# Reshaping an antibody Fv against tapasin

The target is the Ig-like C1-type domain of tapasin from Chlorocebus aethiops.

Target sequence, whose residues take no prefix: PKVSLMPATLAWAAPGEAPPELLCLVSHFYPPGGLEVEWELRGGPGGRSQKAEGQRWLSALRHHSDGSVSLSGHLQPPPVTTEQHGARYACRIHHPSLPASGRSAEVT

Starting Fv, numbered sequentially along its heavy (H:) and light (L:) chains: VH: QVQLVQSGAEVKKPGASVKVSCKASGYTSNGYYLHWVRQAPGQGLEWMGWIFRTVGKTNYAQKVQGRVTMTADTSTSTAYMDLRSLRSDDTAVYYCARLFGTSGAYVWGQGTTVTVSS VL: DIVMTQTPLSLSVTPGQPASISCKSSQSLLDEDGNNQLYWYLQKPGQPPQLLIYEASIRASGVPDRFSGSGSGTDFTLKISRVEAEDVGIYYCMQGVTDPITFGQGTKVEIK

Here is the predicted structure of the unmutated complex.
């Protein structure tokens, strides 16, 4: 499986504005069940990680001819606050086809 | 908010079996990997294996392969570790744990002491 | 199996002084995404381990800023900028890059 976080080069939104929707693309995995996508906000005020807030959902599965599947996880973050300056979003996936620690991608 | 609550202490004789339970509470327990780690008295941490709860896939440490079975009952949110043919060097505190995930998803059970003595 | 070697195995620290613990792995802990799958735990007396640092450098929620992790590949360091009485216990590094999951031997930290 391959994990990508989009948009990879997101410009910051102005305070009070919602950032663009984030995508965590998970491609060519099998079996179709058991995929978990988690969202995290890193390096915000206080220097700690925390569970990301915002509306999230998973796309429908796309089936490939080799029997593998793909989907995307989506996060619409809430409007940016001044306390979130310099913070970074990450997605992490877990699936039985991956190492137990899972895989992750971070926007810079 | 996620908690792992384990069954109580056990005293067993060599050759017996023990079955330790681990019940998850908390609605957002999204991690279906559940790890089992043990710690002999005065010793470090030793990984025993994991179960991927929804499909029942397991992977066991070589040292316990053939003597351990890990299972899960998703309807009760409870996982089990069954260790057979107990030996004195199986005396340890046994933990169930979610070792990996986002911040706030890491959790260990309180531990279950298993004592194997004749 | 990836062997995790911690040094020192024991530390006696004057309160308010810094402490540093090293963890070396027998193989690289970088995964396919470029993340170091190295974790630091503290086990206080009579308690299960608690996570301090994940992916080598990210502090877990609720962990004080005096704890920091650094390193990449095979060499990693946990630093405590000013040790407090509540920091006593045994510190473990753990790798998550491949099964079997393995831990360092532990470093006991105590107050002088």
């Amino acid at each position: 499986p391959k994990v990508s976080l989009m948009p990879a080069t997101l410009a910051w939104a102005a305070p009070g504005e919602a950032p663009p929707e984030l995508l965590c693309l998970v491609s060519h995995f099998y079996p179709p069940g058991g995929l978990e996508v988690e969202w995290e906000l890193r390096g915000g005020p206080g220097g700690r990680s925390q569970k990301a807030e915002g509306q999230r959902w998973l796309s429908a599965l796309r089936h490939h001819s080799d029997g593998s599947v793909s989907l995307s996880g989506h996060l619409q973050p809430p409007p940016v606050t001044t306390e979130q300056h310099g913070a970074r979003y990450a997605c992490r996936i877990h699936h039985p086809s991956l190492p137990a620690s899972g895989r992750s991608a971070e926007v810079t | 908010q996620v908690q792992l609550v384990q069954s109580g202490a056990e005293v067993k004789k060599p050759g017996a079996s023990v079955k330790v339970s681990c019940k998850a509470s908390g609605y957002t327990s999204n991690g279906y990997y559940l790890h089992w780690v043990r710690q002999a008295p005065g010793q470090g941490l030793e990984w025993m294996g994991w179960i991927f709860r929804t499909v029942g896939k397991t992977n066991y440490a070589q040292k316990v392969q053939g003597r351990v079975t890990m299972t899960a009952d998703t309807s009760t949110s409870t996982a089990y570790m069954d260790l057979r043919s107990l030996r004195s060097d199986d005396t340890a505190v046994y933990y169930c744990a979610r070792l990996f995930g986002t911040s706030g998803a890491y959790v260990w059970g309180q531990g279950t002491t298993v004592t194997v003595s004749s | 199996d990836i062997v995790m070697t911690q040094t020192p195995l024991s530390l006696s620290v004057t309160p308010g002084q810094p402490a540093s613990i090293s963890c070396k792995s027998s193989q690289s802990l970088l995964d396919e995404d470029g993340n170091n799958q190295l974790y630091w735990y503290l086990q206080k007396p009579g308690q299960p381990p608690q996570l301090l640092i994940y992916e080598a450098s990210i502090r877990a929620s609720g962990v004080p800023d005096r704890f920091s992790g650094s390193g990449s590949g095979t060499d990693f360091t946990l630093k405590i900028s000013r040790v407090e009485a509540e920091d006593v216990g045994i510190y473990y590094c753990m790798q998550g890059v491949t099964d079997p999951i393995t831990f360092g031997q532990g470093t006991k930290v105590e107050i002088k």

All structures and effects on binding here are computed, so they are plausible guesses rather than measurements.

## The heavy-chain loops and their light-chain partners

Q: H:G31 only grazes target E36, while H:F52 rests against G34, H95 and P96. What follows from G to N at position H:31 and F to Y at position H:52?

A: The variant outperforms the starting design in silico and becomes the parent, the design that further swaps build on. H:N31 lies against G34, L35 and E36 and hydrogen-bonds to the L35 backbone. H:Y52 keeps the ring's packing and adds hydrogen bonds to the backbone of G34, H94 and H95. Pairing with exposed backbone probably helps, though the two swaps cannot be credited separately.

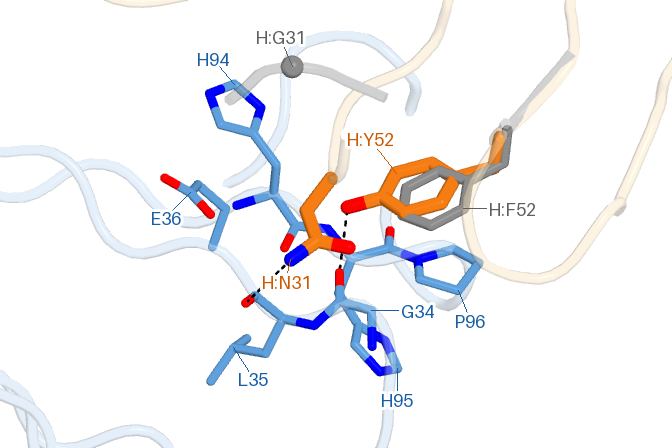
The swaps to H:N31 and H:Y52 near G34, L35, E36, H94, H95 and P96, with old side chains gray, new ones orange and target residues blue. These views use one predicted model apiece and draw its polar contacts as dashes; the text counts only contacts that most of the models share.

Q: H:N31 bonds to L35, L:E55 forms salt bridges with R42 and R92, the L:G96 backbone bonds to S101, and L:V97 has no lasting contact. What about N to Q at position H:31, E to S at L:55, G to T at L:96 and V to L at L:97?

A: The modelled interface deteriorates severely, and no reliable binding arrangement emerges. Lost salt bridges or crowding at the former glycine could be responsible, but there are no contacts to inspect.

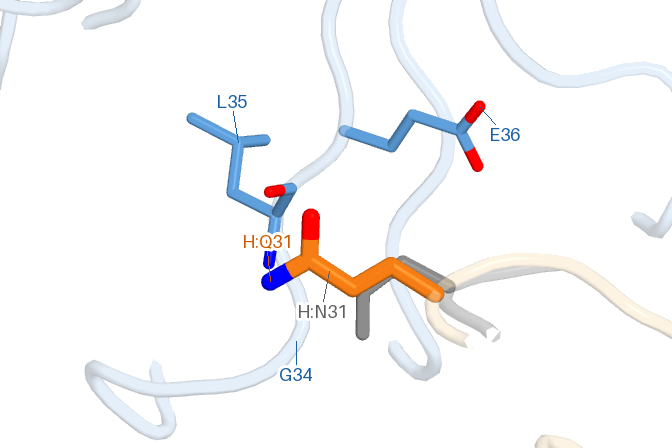
N to Q at position H:31, with target G34, L35 and E36.

Q: H:G101 and H:A105 both skim E38, and L:R59 bonds to the G46 backbone near the similarly charged R48. What if N to G at position H:31, beside L35, joins G to A at H:101, A to S at H:105 and R to L at L:59?

A: This variant underperforms the parent in silico. H:S105 bonds to E38 and L:L59 leans on R48, but the L35 contacts disappear, as does the salt bridge from H:R98 to E38. These losses may outweigh the gains.

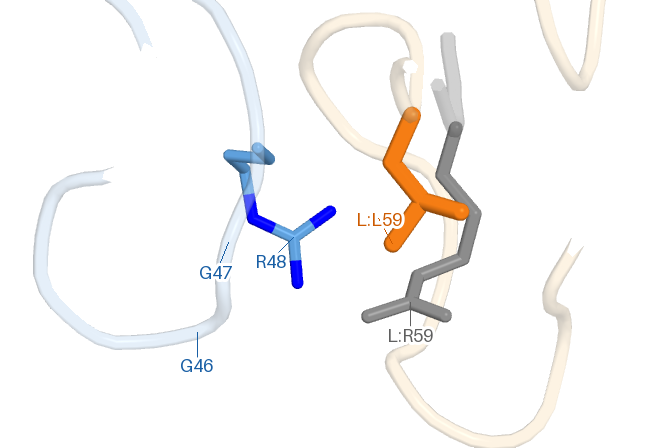
R to L at position L:59, with target G46, G47 and R48.

Q: H:T102 sits against E38 and E40, and its backbone bonds to E38. What does T to H at position H:102 do?

A: Predicted affinity is essentially unchanged, and the parent stays. Histidine keeps the bond and packing with E38 but not the E40 contact. A bond made through the backbone can plausibly survive a change of side chain.

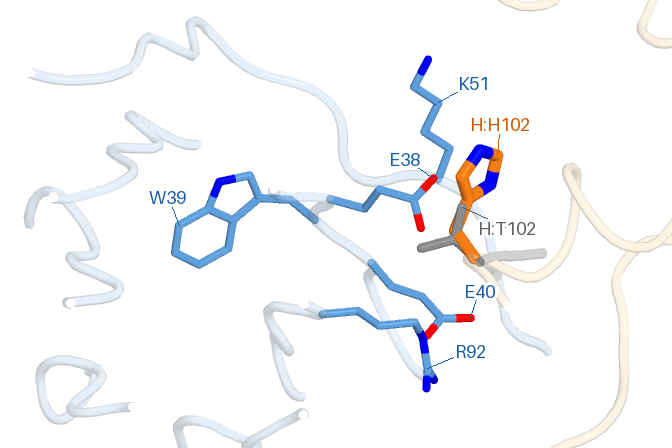
T to H at position H:102, with target E38, E40 and K51.

Q: H:N31 bonds to L35, H:T54 brushes G34, H:G104 has no stable partner, and L:R59 bonds to G46. How do N to Y at position H:31, T to V at H:54, G to D at H:104 and R to L at L:59 fare?

A: Together they are computed to be unfavorable. H:Y31 still covers G34 through E36 but lacks the L35 bond, and H:Y33 and H:Y52 each lose a bond to target backbone. Packing alone may be a poor substitute for these polar contacts.

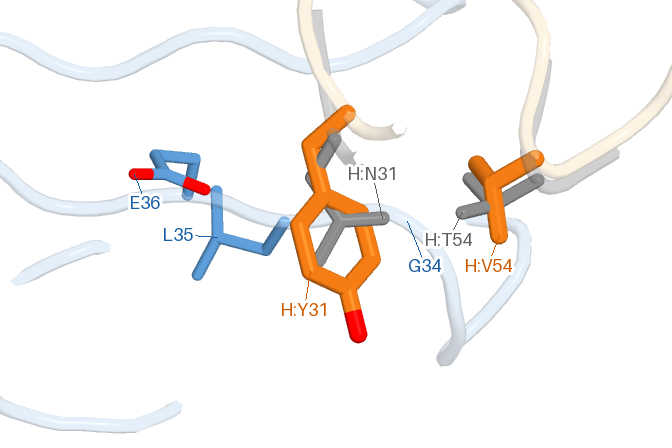
The swaps to H:Y31 and H:V54, with target G34, L35 and E36.

Q: The ring of H:F100 lies on target A100 and S101. What happens with F to S at position H:100?

A: The swap is expected to reduce affinity. Serine bonds to the A100 backbone and still touches S101, but no longer packs against A100. The ring's broad nonpolar surface seems worth more here than the new hydrogen bond.

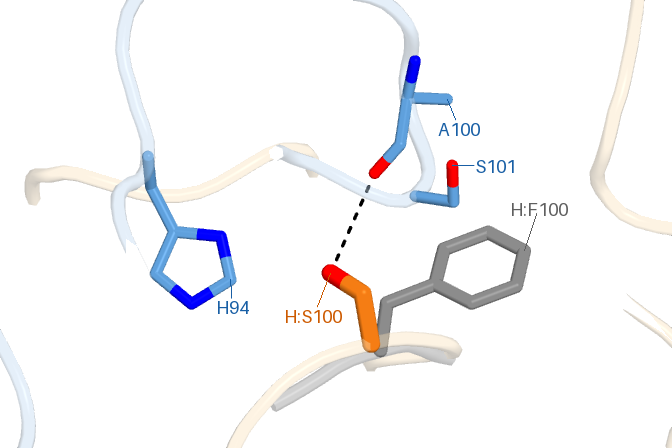
F to S at position H:100, with target H94, A100 and S101.

Q: H:N31 bonds to L35, while H:S103 bonds to the S49 backbone and touches S49 and Q50. What comes of N to F at position H:31 with S to A at position H:103?

A: The modelled interface deteriorates. H:F31 makes only a bond from its backbone to E36, H:A103 only rests on S49, and H:Y33 loses contacts with P96 and P99. Losing the asparagine's fit is a possible cause, although neither swap is isolated.

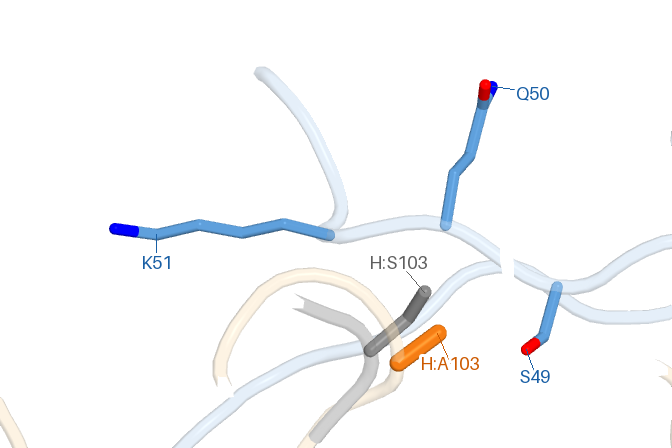
S to A at position H:103, with target S49, Q50 and K51.

Q: H:Y32 has no steady contact, whereas H:Y33 bonds to the backbone of H95, P96 and L98 and covers P99 and A100. H:T54 grazes G34, and H:S103 bonds to S49. What about Y to H at position H:32, Y to R at H:33, T to S at H:54 and S to A at H:103?

A: This combination is expected to enhance affinity and becomes the parent. H:R33 bonds to the backbone of P96, L98 and P99 and lies on A100. H:H32 and H:S54 make only glancing contact, and H:A103 rests on S49. Arginine's hydrogen-bond donors may suit this loop's carbonyls, but the gain belongs to the whole set.

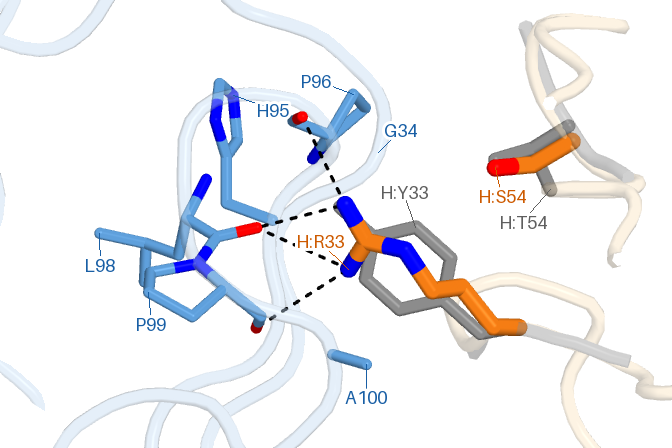
The swaps to H:R33 and H:S54, with target G34, P96, L98, P99 and A100.

## Around CDR-L3 and CDR-L2

Q: H:Y52 bonds to G34, H94 and H95 and packs against P96, while the L:G96 backbone bonds to S101. What results from Y to N at position H:52 and G to Q at position L:96?

A: The variant underperforms badly in silico, yielding no trustworthy model of the complex. Removing the ring could undo important packing, or glutamine may not fit where glycine does.

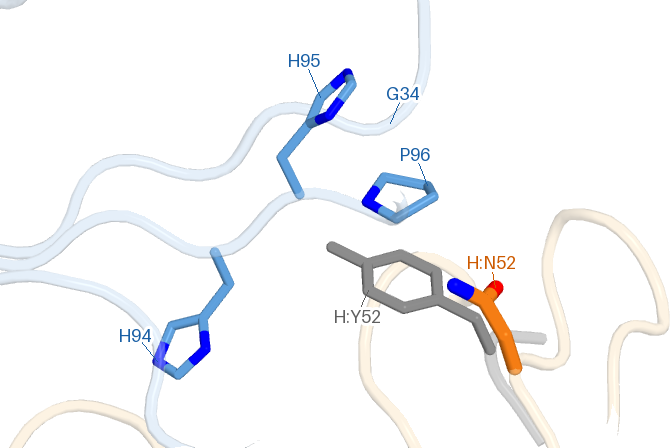
Y to N at position H:52, with target G34, H94, H95 and P96.

Q: L:T98 makes no consistent target contact. What does T to Q at position L:98 change?

A: It is computed to be neutral and is not kept. Glutamine finds no partner either, which probably explains the indifference, although the model drops the salt bridge from L:E55 to R42.

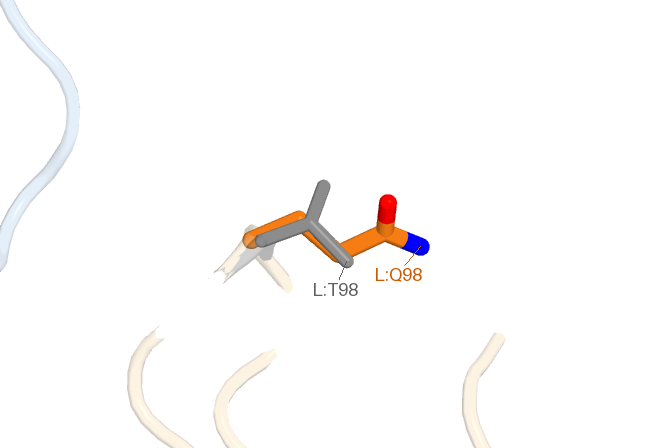
T to Q at position L:98, with no target residue close enough to draw.

Q: L:R59 bonds to the G46 backbone close to positively charged R48. How does R to L at position L:59 fare alone?

A: It performs on a par with the parent in silico, so arginine stays. Leucine packs against R48 without charge repulsion, but the G46 bond and the salt bridge from L:D65 to R48 vanish. These effects may cancel.

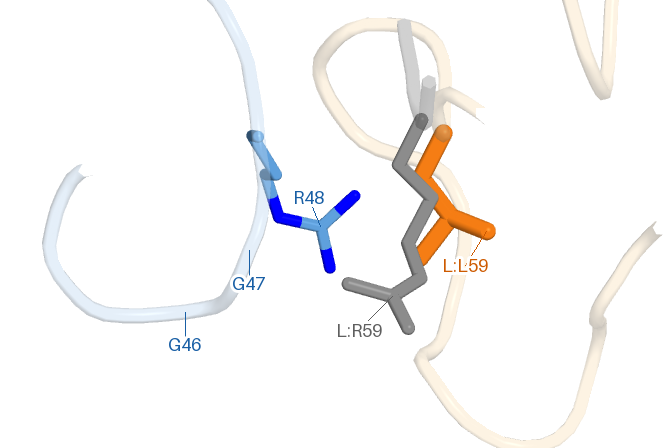
R to L at position L:59, with target G46, G47 and R48.

## CDR-H3, the CDR1 loops and the light-chain framework

Q: H:Y106 has no lasting contact with the target. What follows from Y to D at position H:106?

A: The modelled interface improves slightly, and this variant becomes the parent. Aspartate has no steady contact either, so the effect is presumably indirect. H:H32 now engages E38 and H94, and the H:F100 backbone bonds to H94, while H:R98 loses its links to both target residues.

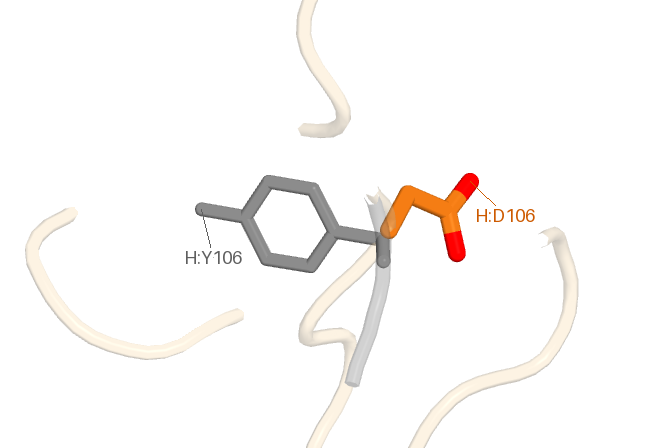
Y to D at position H:106, with no target residue close enough to draw.

Q: H:V55 touches P96, H:T102 bonds to E38, L:D33 pairs with R103, and L:R59 contacts G46, R48 and S49. What about V to F at position H:55, T to D at H:102, D to Y at L:33 and R to Q at L:59?

A: The set is computed to be unfavorable. Both new rings reach additional target residues, but H:D102 puts a negative charge beside E38, L:Y33 cannot form the R103 salt bridge, and H:N31 loses L35. Poorer charge matching probably contributes.

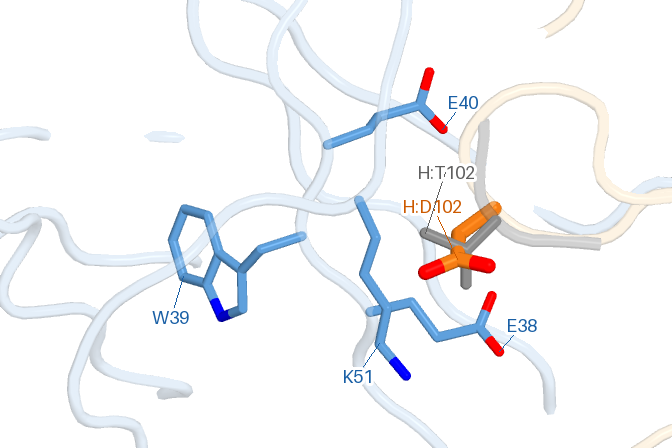
T to D at position H:102, with target E38, E40 and K51.

Q: H:N31 bonds to L35, and H:T102 bonds to E38 while touching E40 and K51. What do N to T at position H:31 and T to Q at position H:102 bring?

A: They are expected to reduce affinity. H:T31 bonds to E36 instead of L35 and gives up its packing, while H:Q102 bonds to the W39 backbone instead of E38. The replacement bonds apparently do not cover the losses.

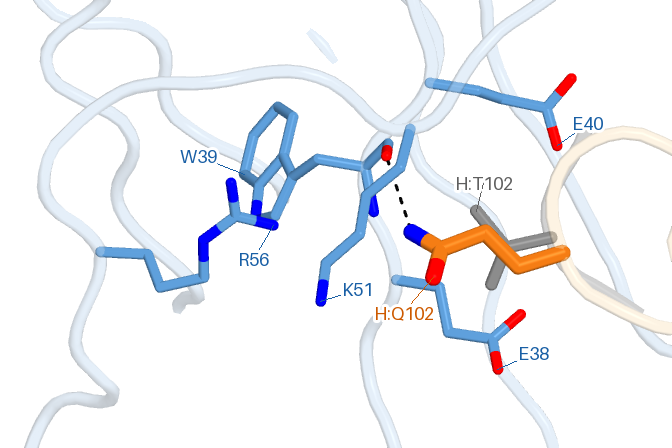
T to Q at position H:102, with target E38, W39, E40 and K51.

Q: H:N31 lies along G34 through E36, and L:D33 engages R103 and the S104 backbone. What happens with N to V at position H:31 and D to H at position L:33?

A: In silico, the variant slightly underperforms. Valine has no stable contact, and histidine bonds to the backbone of target L5 instead. A new salt bridge from H:R98 to E36 may soften the losses.

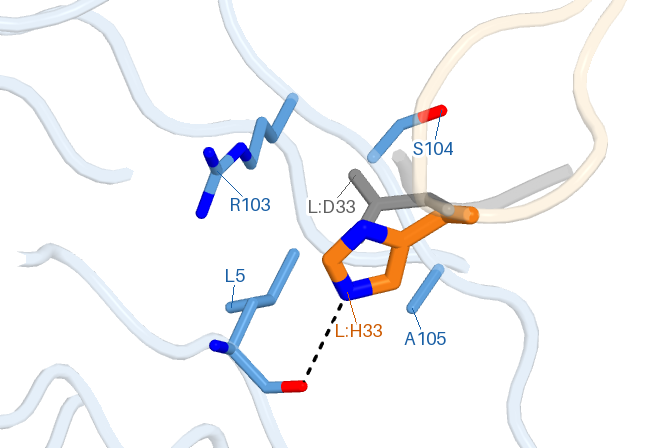
D to H at position L:33, with target L5, R103 and S104.

Q: H:R33 bonds to the backbone of P96, L98 and P99 and rests on A100. What does R to H at position H:33 do?

A: Predicted affinity holds roughly steady, and the parent is retained. Histidine keeps only the A100 packing, while H:Y52 gains contact with H94 and H:K57 with P96. Either these compensate or arginine's bonds matter less than they appear to.

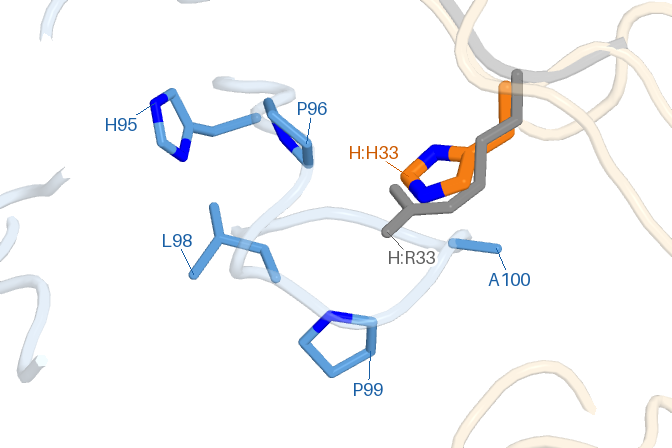
R to H at position H:33, with target P96, L98, P99 and A100.

Q: Framework residue L:Y54 packs against E40 and S49 and hydrogen-bonds to both. What comes of Y to K at position L:54?

A: The swap is computed to make little difference and is not adopted. Lysine forms a salt bridge with E40 but sits near R42 and R92, so repulsion probably offsets the attraction.

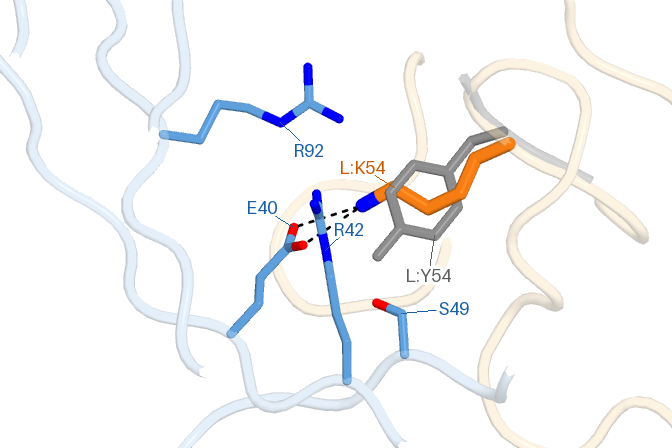
Y to K at position L:54, with target E40, R42, S49 and R92.

## The whole interface

The best design carries H:N31, H:H32, H:R33, H:Y52, H:S54, H:A103 and H:D106 with the original light chain. It outperforms the starting design in silico by a wide margin.

Final sequence: VH: QVQLVQSGAEVKKPGASVKVSCKASGYTSNNHRLHWVRQAPGQGLEWMGWIYRSVGKTNYAQKVQGRVTMTADTSTSTAYMDLRSLRSDDTAVYYCARLFGTAGADVWGQGTTVTVSS VL: DIVMTQTPLSLSVTPGQPASISCKSSQSLLDEDGNNQLYWYLQKPGQPPQLLIYEASIRASGVPDRFSGSGSGTDFTLKISRVEAEDVGIYYCMQGVTDPITFGQGTKVEIK

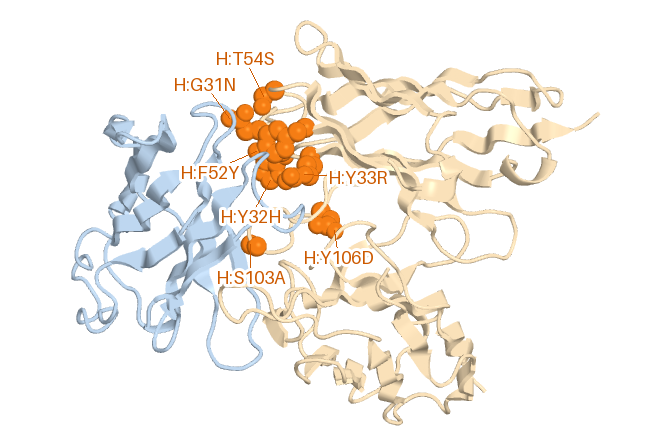
The final complex, with the target pale blue, the binder pale orange and side chains that differ from the start as orange spheres.

The predictions favor side chains that both pack against the target and bond to its exposed backbone: asparagine at H:31 beside L35, and tyrosine at H:52 against G34 and H94 through P96. Every variant that replaces either fares worse in the models, though always alongside other swaps. At H:100, they prefer a large nonpolar ring over target A100 and S101 to a small polar side chain.

They also favor keeping acidic L:D33 and L:E55 opposite R103, R42 and R92, and glycine at L:96 beside S101, although this evidence too comes from combined swaps. Aspartate at H:106 gives a small, apparently indirect predicted gain. There is latitude for histidine at H:33 or H:102, lysine at L:54, leucine at L:59 and glutamine at L:98.

The models argue against stripping the rings from H:52 or H:100, enlarging L:96, placing an acid at H:102 beside E38, or trading established polar contacts for bulk alone.